# Recognition of a gene transfer agent family protein by a minibinder

The target is a gene transfer agent family protein.

Target sequence: MKLTDDRGENVTLDISRDELTVLAGGLLTALDLLSRADAAEDLRLHLEAEFHGRVGVSRASATALLTELVGIIQAGEESARA

Starting binder: MSEEEEFREEIRRYRRPMEQMKKLVEEVAESLGGEGREAIVESIESLVDFIESLIEVLEKLHQ

Modelled complex:
């Protein structure tokens, strides 16, 4: 993985599909574990705040990011089969 | 399969991506050493630490 451009707010990474899959898998794992900790409203809100504080983005933003990453991975697999 | 065996298998499924991310951190840290991309390494490490914390919570609740 290489950082090829850094404009502060936006960066460009040169990343392999294997590296992308690992990042998406880790993000999915964290979000799935948050969903499983949903035993009570107070616990869920605490864990969502902890996620935001540790990871630096909200749960909602992380979910949107995961959706985009999965789309990129799936598009690559469809092109390989075509 | 018992509930205990299902729980342990589920935990192994969560630990595998976490271990892959730890390996990715090591590789990224080697490639970024002189370039000042420490924020990327810290972000990945924070996510790994959070996953470990959640797994520990689930293990305690299971017992």
């Amino acid at each position: 993985m290489k950082l090829t451009d850094d404009r502060g707010e936006n960066v460009t990474l040169d990343i392999s599909r294997d590296e992308l899959t690992v990042l998406a898998g880790g993000l999915l794992t964290a979000l799935d574990l948050l969903s499983r900790a949903d035993a009570a409203e107070d616990l869920r809100l605490h864990l969502e705040a902890e996620f935001h504080g540790r990871v630096g983005v909200s749960r909602a933003s992380a979910t949107a990011l995961l959706t985009e990453l999965v789309g990129i991975i799936q598009a690559g697999e469809e092109s390989a089969r075509a | 399969m018992s509930e205990e065996e299902e729980f342990r298998e589920e935990i192994r499924r969560y630990r595998r991506p976490m271990e892959q991310m730890k390996k990715l951190v090591e590789e990224v840290a080697e490639s970024l050493g002189g370039e000042g991309r420490e924020a990327i390494v810290e972000s990945i490490e924070s996510l790994v630490d959070f996953i470990e914390s959640l797994i520990e919570v689930l293990e305690k609740l299971h017992q």

All structures and outcomes here are computed, so statements about binding describe the quality of a predicted interface and have not been tested by experiment.

## 1. Y14I+L47I

In the binder's first helix, Tyr14 lies against target Thr29, Asp32, Leu33 and Arg36 and hydrogen-bonds to Asp32. In its second helix, Leu47 grazes a target patch including Gly26, Leu27 and Ala30. The variant ranks worse than the starting design, which remains the baseline. No reliable binding arrangement emerges, possibly because of the lost tyrosine contacts or isoleucine's branching near the backbone.

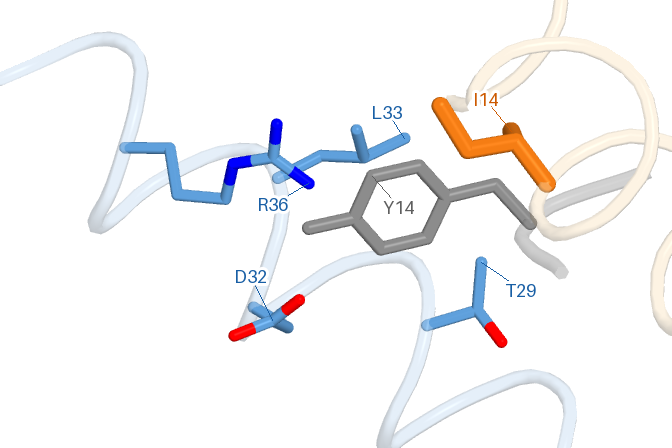
Y14I, with the old side chain in gray, the new one in orange, and target Thr29, Asp32, Leu33 and Arg36 in blue. Throughout, dashed lines are the polar contacts of just the one model drawn; the description keeps to bonds found in a majority of the models.

## 2. E6L

Binder Glu6, in the first helix, has no lasting contact with the target. Leucine leaves the ranking about level and is not kept. It does not engage the target either, which probably explains the indifference, despite small contact changes elsewhere.

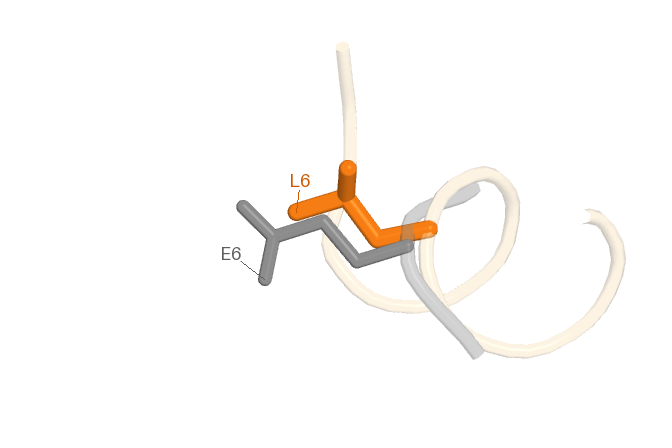
E6L, with no target residue near enough to draw.

## 3. Y14I+I51V

The Tyr14 mutation returns alongside a shortening of binder Ile51, which meets target Gly26, Thr29 and Ala30. In silico the pair performs much like the baseline, which stands. Ile14 retains target Thr29 and Leu33, Val51 retains only Ala30, and binder Met18 and Leu47 gain contacts. This casts suspicion on L47I in variant 1, although I51V could be compensating here.

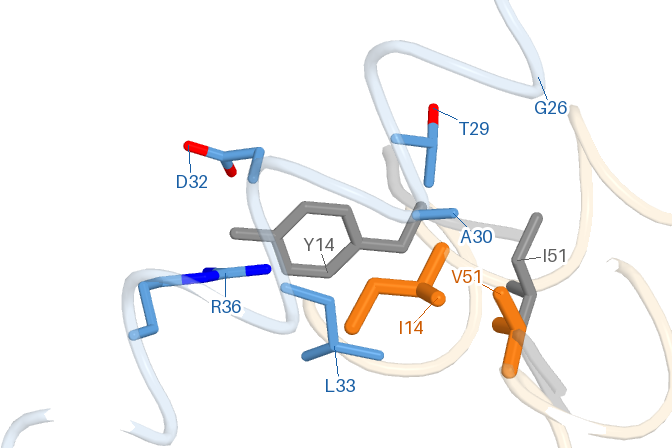
Y14I+I51V beside target Gly26, Thr29, Ala30, Asp32, Leu33 and Arg36.

## 4. A39F

Ala39, in the binder's second helix, makes no consistent target contact. With phenylalanine the design is a better predicted binder and becomes the baseline. Phe39 also lacks a steady partner, so its own contacts do not explain the gain. Elsewhere, binder Met21 and Leu61 reach target Leu23 and Ala40, respectively, which may reflect a shift in how the helices sit.

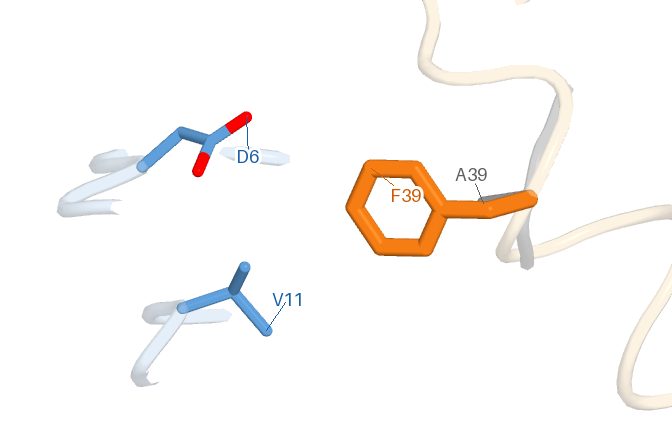
A39F with target Asp6 and Val11.

## 5. E27K

Binder Glu27 sits near target Glu19, another negative charge. Reversing its charge makes little difference to predicted binding, and the baseline stays. Lys27 removes the like-charge pairing but finds no partner, suggesting that the repulsion costs little.

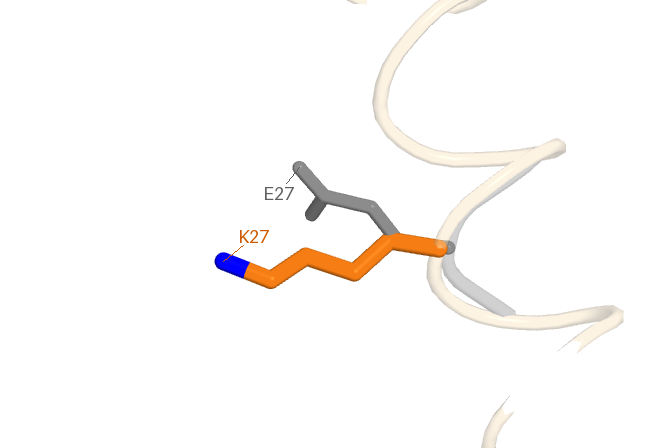
E27K, with no target residue within drawing distance.

## 6. S31Y+S46W

Binder Ser31 hydrogen-bonds to the backbone of target Met1, while binder Ser46 brushes target Arg54. This variant underperforms badly in silico and is dropped. The complex can no longer be modelled with confidence. An aromatic ring may be too bulky at either site, but the two effects cannot be separated.

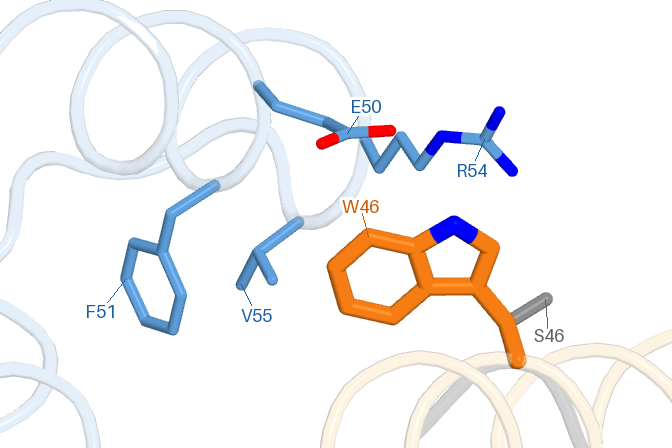
S46W with target Glu50, Phe51, Arg54 and Val55.

## 7. D49E+F50A

In the binder's second helix, Asp49 only skims target Arg54, whereas Phe50 rests against target Glu50, Phe51 and Arg54. The variant ranks far better, and both mutations join A39F in the baseline.

The longer Glu49 forms a salt bridge with target Arg54, and Ala50 makes only light contact. Binder Leu47 and Leu58 now settle against target Leu27 and Ala37, respectively. The salt bridge could help, or removing the ring could let the helix seat better; this variant alone cannot say which.

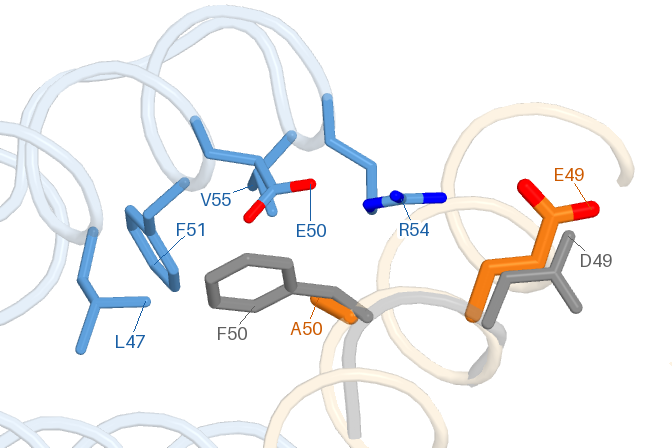
D49E+F50A with target Leu47, Glu50, Phe51, Arg54 and Val55.

## 8. M21L+L58Y

Binder Met21 covers target Val22, Leu23 and Gly26, and binder Leu58 meets target Leu33, Arg36 and Ala37. Predicted binding is essentially unchanged, and neither mutation is retained. Leu21 keeps the same partners, while Tyr58 gives up Ala37. Both sites appear to accept another sizeable, largely nonpolar side chain.

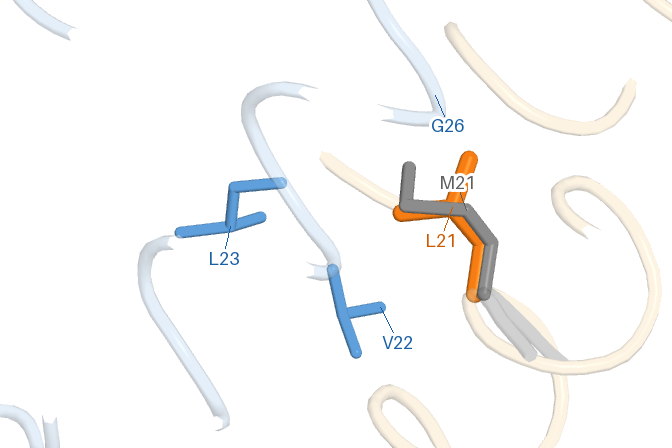
M21L against target Val22, Leu23 and Gly26.

## 9. Y14T+L24N

Binder Tyr14 now touches target Thr29 and Leu33, and binder Leu24 lies against target Glu19, Val22 and Leu23. The variant is expected to be a much weaker binder and is discarded. It yields no dependable model of the complex. Smaller polar residues probably strip hydrophobic surface from the first helix, though neither mutation is tested alone.

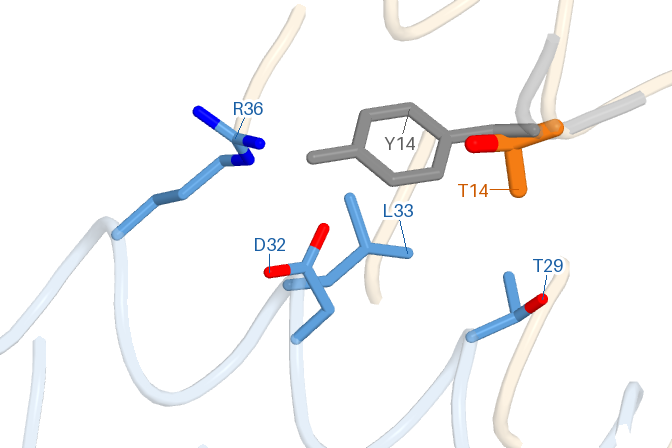
Y14T with target Thr29, Asp32, Leu33 and Arg36.

## 10. S31T+L54A

In this baseline, binder Ser31 only grazes target Met1, while binder Leu54 rests on target Leu33 and Leu34. Together the mutations are predicted to destabilize the complex, so the baseline holds. Thr31 remains marginal, and Ala54 loses target Leu34. Reduced hydrophobic packing at position 54 is the likelier cause, despite new contacts elsewhere.

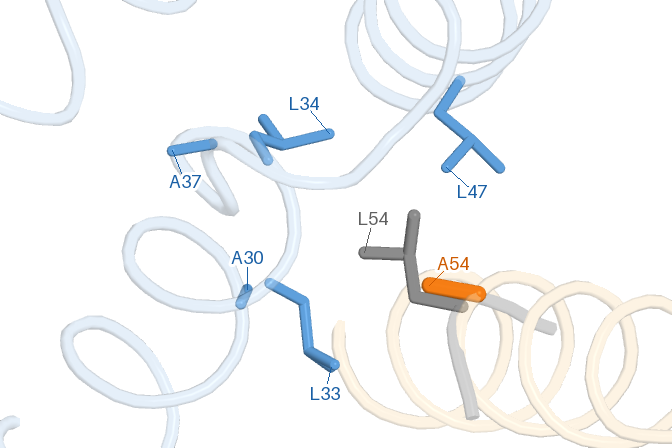
L54A with target Ala30, Leu33, Leu34, Ala37 and Leu47.

## 11. L47N

Binder Leu47 nestles against target Leu27. Asparagine gives a poorer predicted binder and is not adopted. Asn47 makes only glancing contact with target Gly26, Leu27 and Ala30. Its amide is close to leucine in size but presumably ill suited to this nonpolar patch.

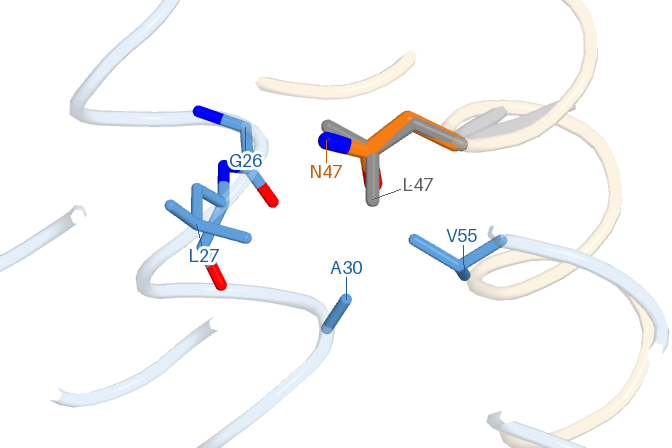
L47N with target Gly26, Leu27, Ala30 and Val55.

## 12. E49D

This reversion shortens binder Glu49, the salt-bridge partner of target Arg54. The ranking hardly moves, and Glu49 stays in the baseline. Asp49 loses the bridge at no evident cost, which points to F50A as the main source of the gain in variant 7.

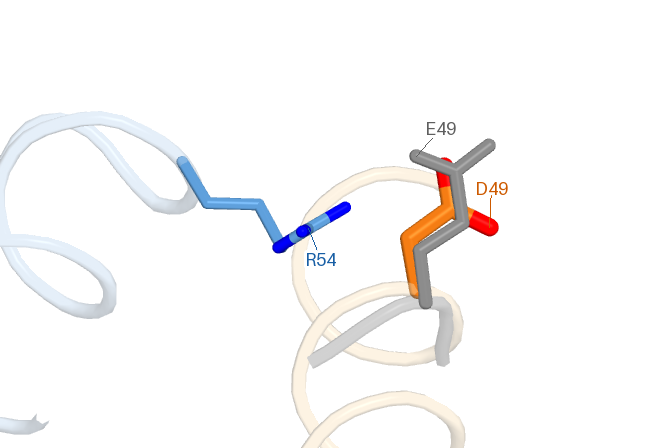
E49D beside target Arg54.

## 13. Q20E+V57E

Binder Gln20 touches target Val22, and binder Val57 touches the target's Leu47. The variant underperforms the baseline in silico and is set aside. Both glutamates keep those partners, so the penalty may come from placing charge against hydrophobic side chains at one or both sites.

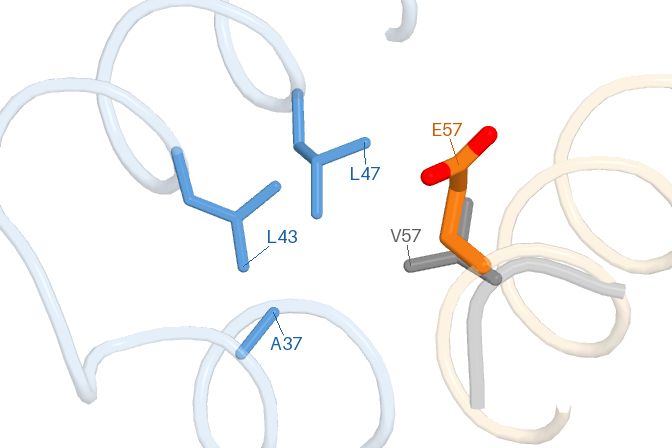
V57E with target Ala37, Leu43 and Leu47.

## 14. E10R+L47Y

Binder Glu10 forms a salt bridge with target Arg36, and binder Leu47 contacts target Leu27. The pair ranks far worse, leaving the baseline in place. No trustworthy bound structure is obtained. Arg10 may repel target Arg36, Tyr47 may overfill its site, or both may happen.

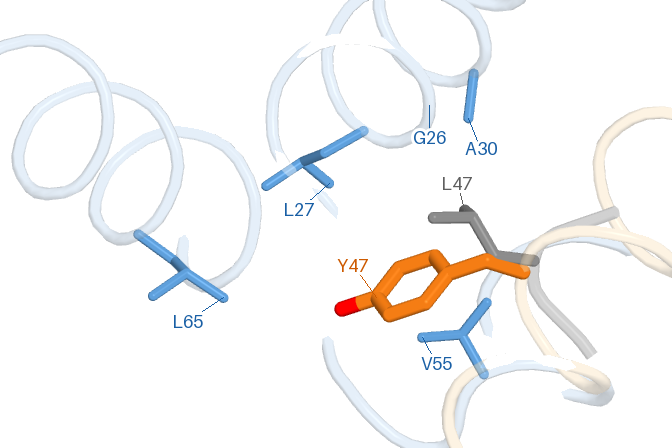
L47Y with target Gly26, Leu27, Ala30, Val55 and Leu65.

## 15. G36V+S46G

Gly36, early in the binder's second helix, scarcely reaches target Leu3, and binder Ser46 skims target Arg54 and Val55. The variant outperforms the baseline in silico and replaces it.

Val36 now presses against target Leu3, as does binder Leu32 in the loop, and binder Ser31 regains its hydrogen bond to target Met1. Gly46 remains in light contact. Added packing around Leu3 is a plausible explanation, although the mutations are not tested separately.

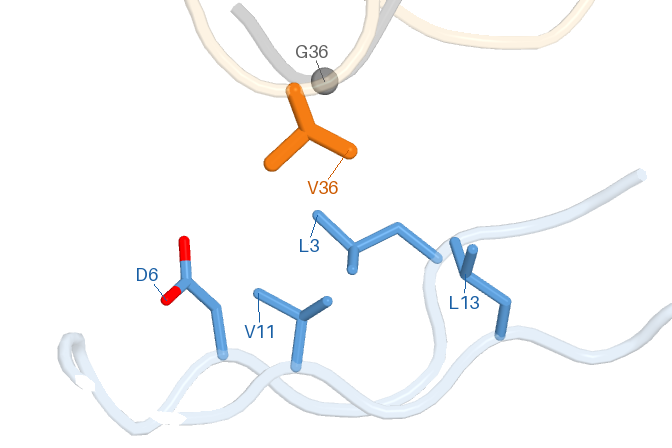
G36V with target Leu3, Asp6, Val11 and Leu13.

## 16. Y14W+A50F

Binder Tyr14 contacts target Thr29 and Leu33 and hydrogen-bonds to Asp32 and Arg36, while binder Ala50 sits against target Arg54. A weaker binder is predicted, and neither mutation is kept.

Trp14 loses the hydrogen bonds. Phe50 touches more of the target, including Ala30, Leu34 and Phe51, yet binder Leu58 loses target Leu33 and Arg36. As variant 7 also suggests, a ring at position 50 may gain local contacts at the expense of overall fit, though Trp14 could share the blame.

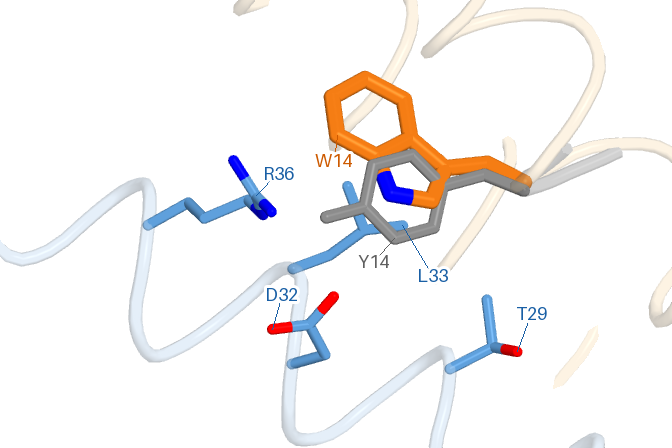
Y14W with target Thr29, Asp32, Leu33 and Arg36.

## The final design and what the target favors

The best design is variant 15, which carries G36V+A39F+S46G+D49E+F50A. It ranks far better than the starting design, and its interface is predicted with confidence.

Final binder: MSEEEEFREEIRRYRRPMEQMKKLVEEVAESLGGEVREFIVESIEGLVEAIESLIEVLEKLHQ

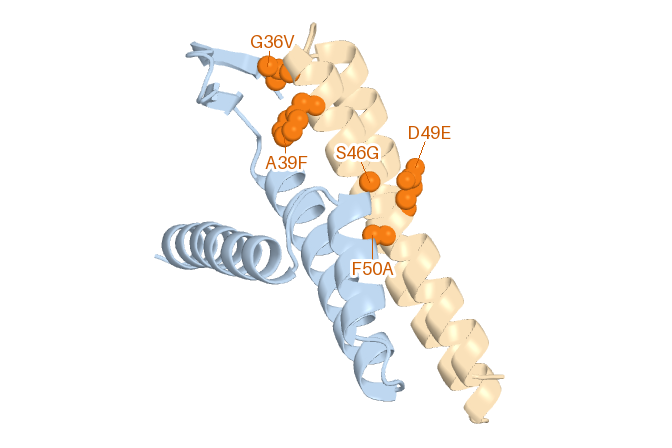
The final complex, with the target in pale blue, the binder in pale orange and the side chains that differ from the start as orange spheres.

The predictions favor a hydrophobic face spanning both binder helices. On that face, Leu24 meets target Val22 and Leu23, Leu47 meets target Leu27 and Ala30, and Leu54 meets target Leu33 and Leu34. Binder positions 21, 51 and 58 extend it and seem to tolerate other largely nonpolar residues. Valine at 36, introduced with glycine at 46, carries the packing to target Leu3. Alanine is favored over phenylalanine at 50, and phenylalanine over alanine at 39, the latter for no clear reason.

Among polar contacts, the best design keeps binder Glu10 opposite target Arg36 and binder Tyr14 bonded to target Asp32 and Arg36, although isoleucine at 14 is tolerated in one pairing. The salt bridge from binder position 49 appears dispensable.

The predictions disfavor asparagine at binder position 47, and every variant replacing that leucine ranks lower. With less certainty, because the mutations come in pairs, they also argue against small or polar residues at 24 and 54, negative charge at 20 and 57, positive charge at 10, and large rings at 31 and 46.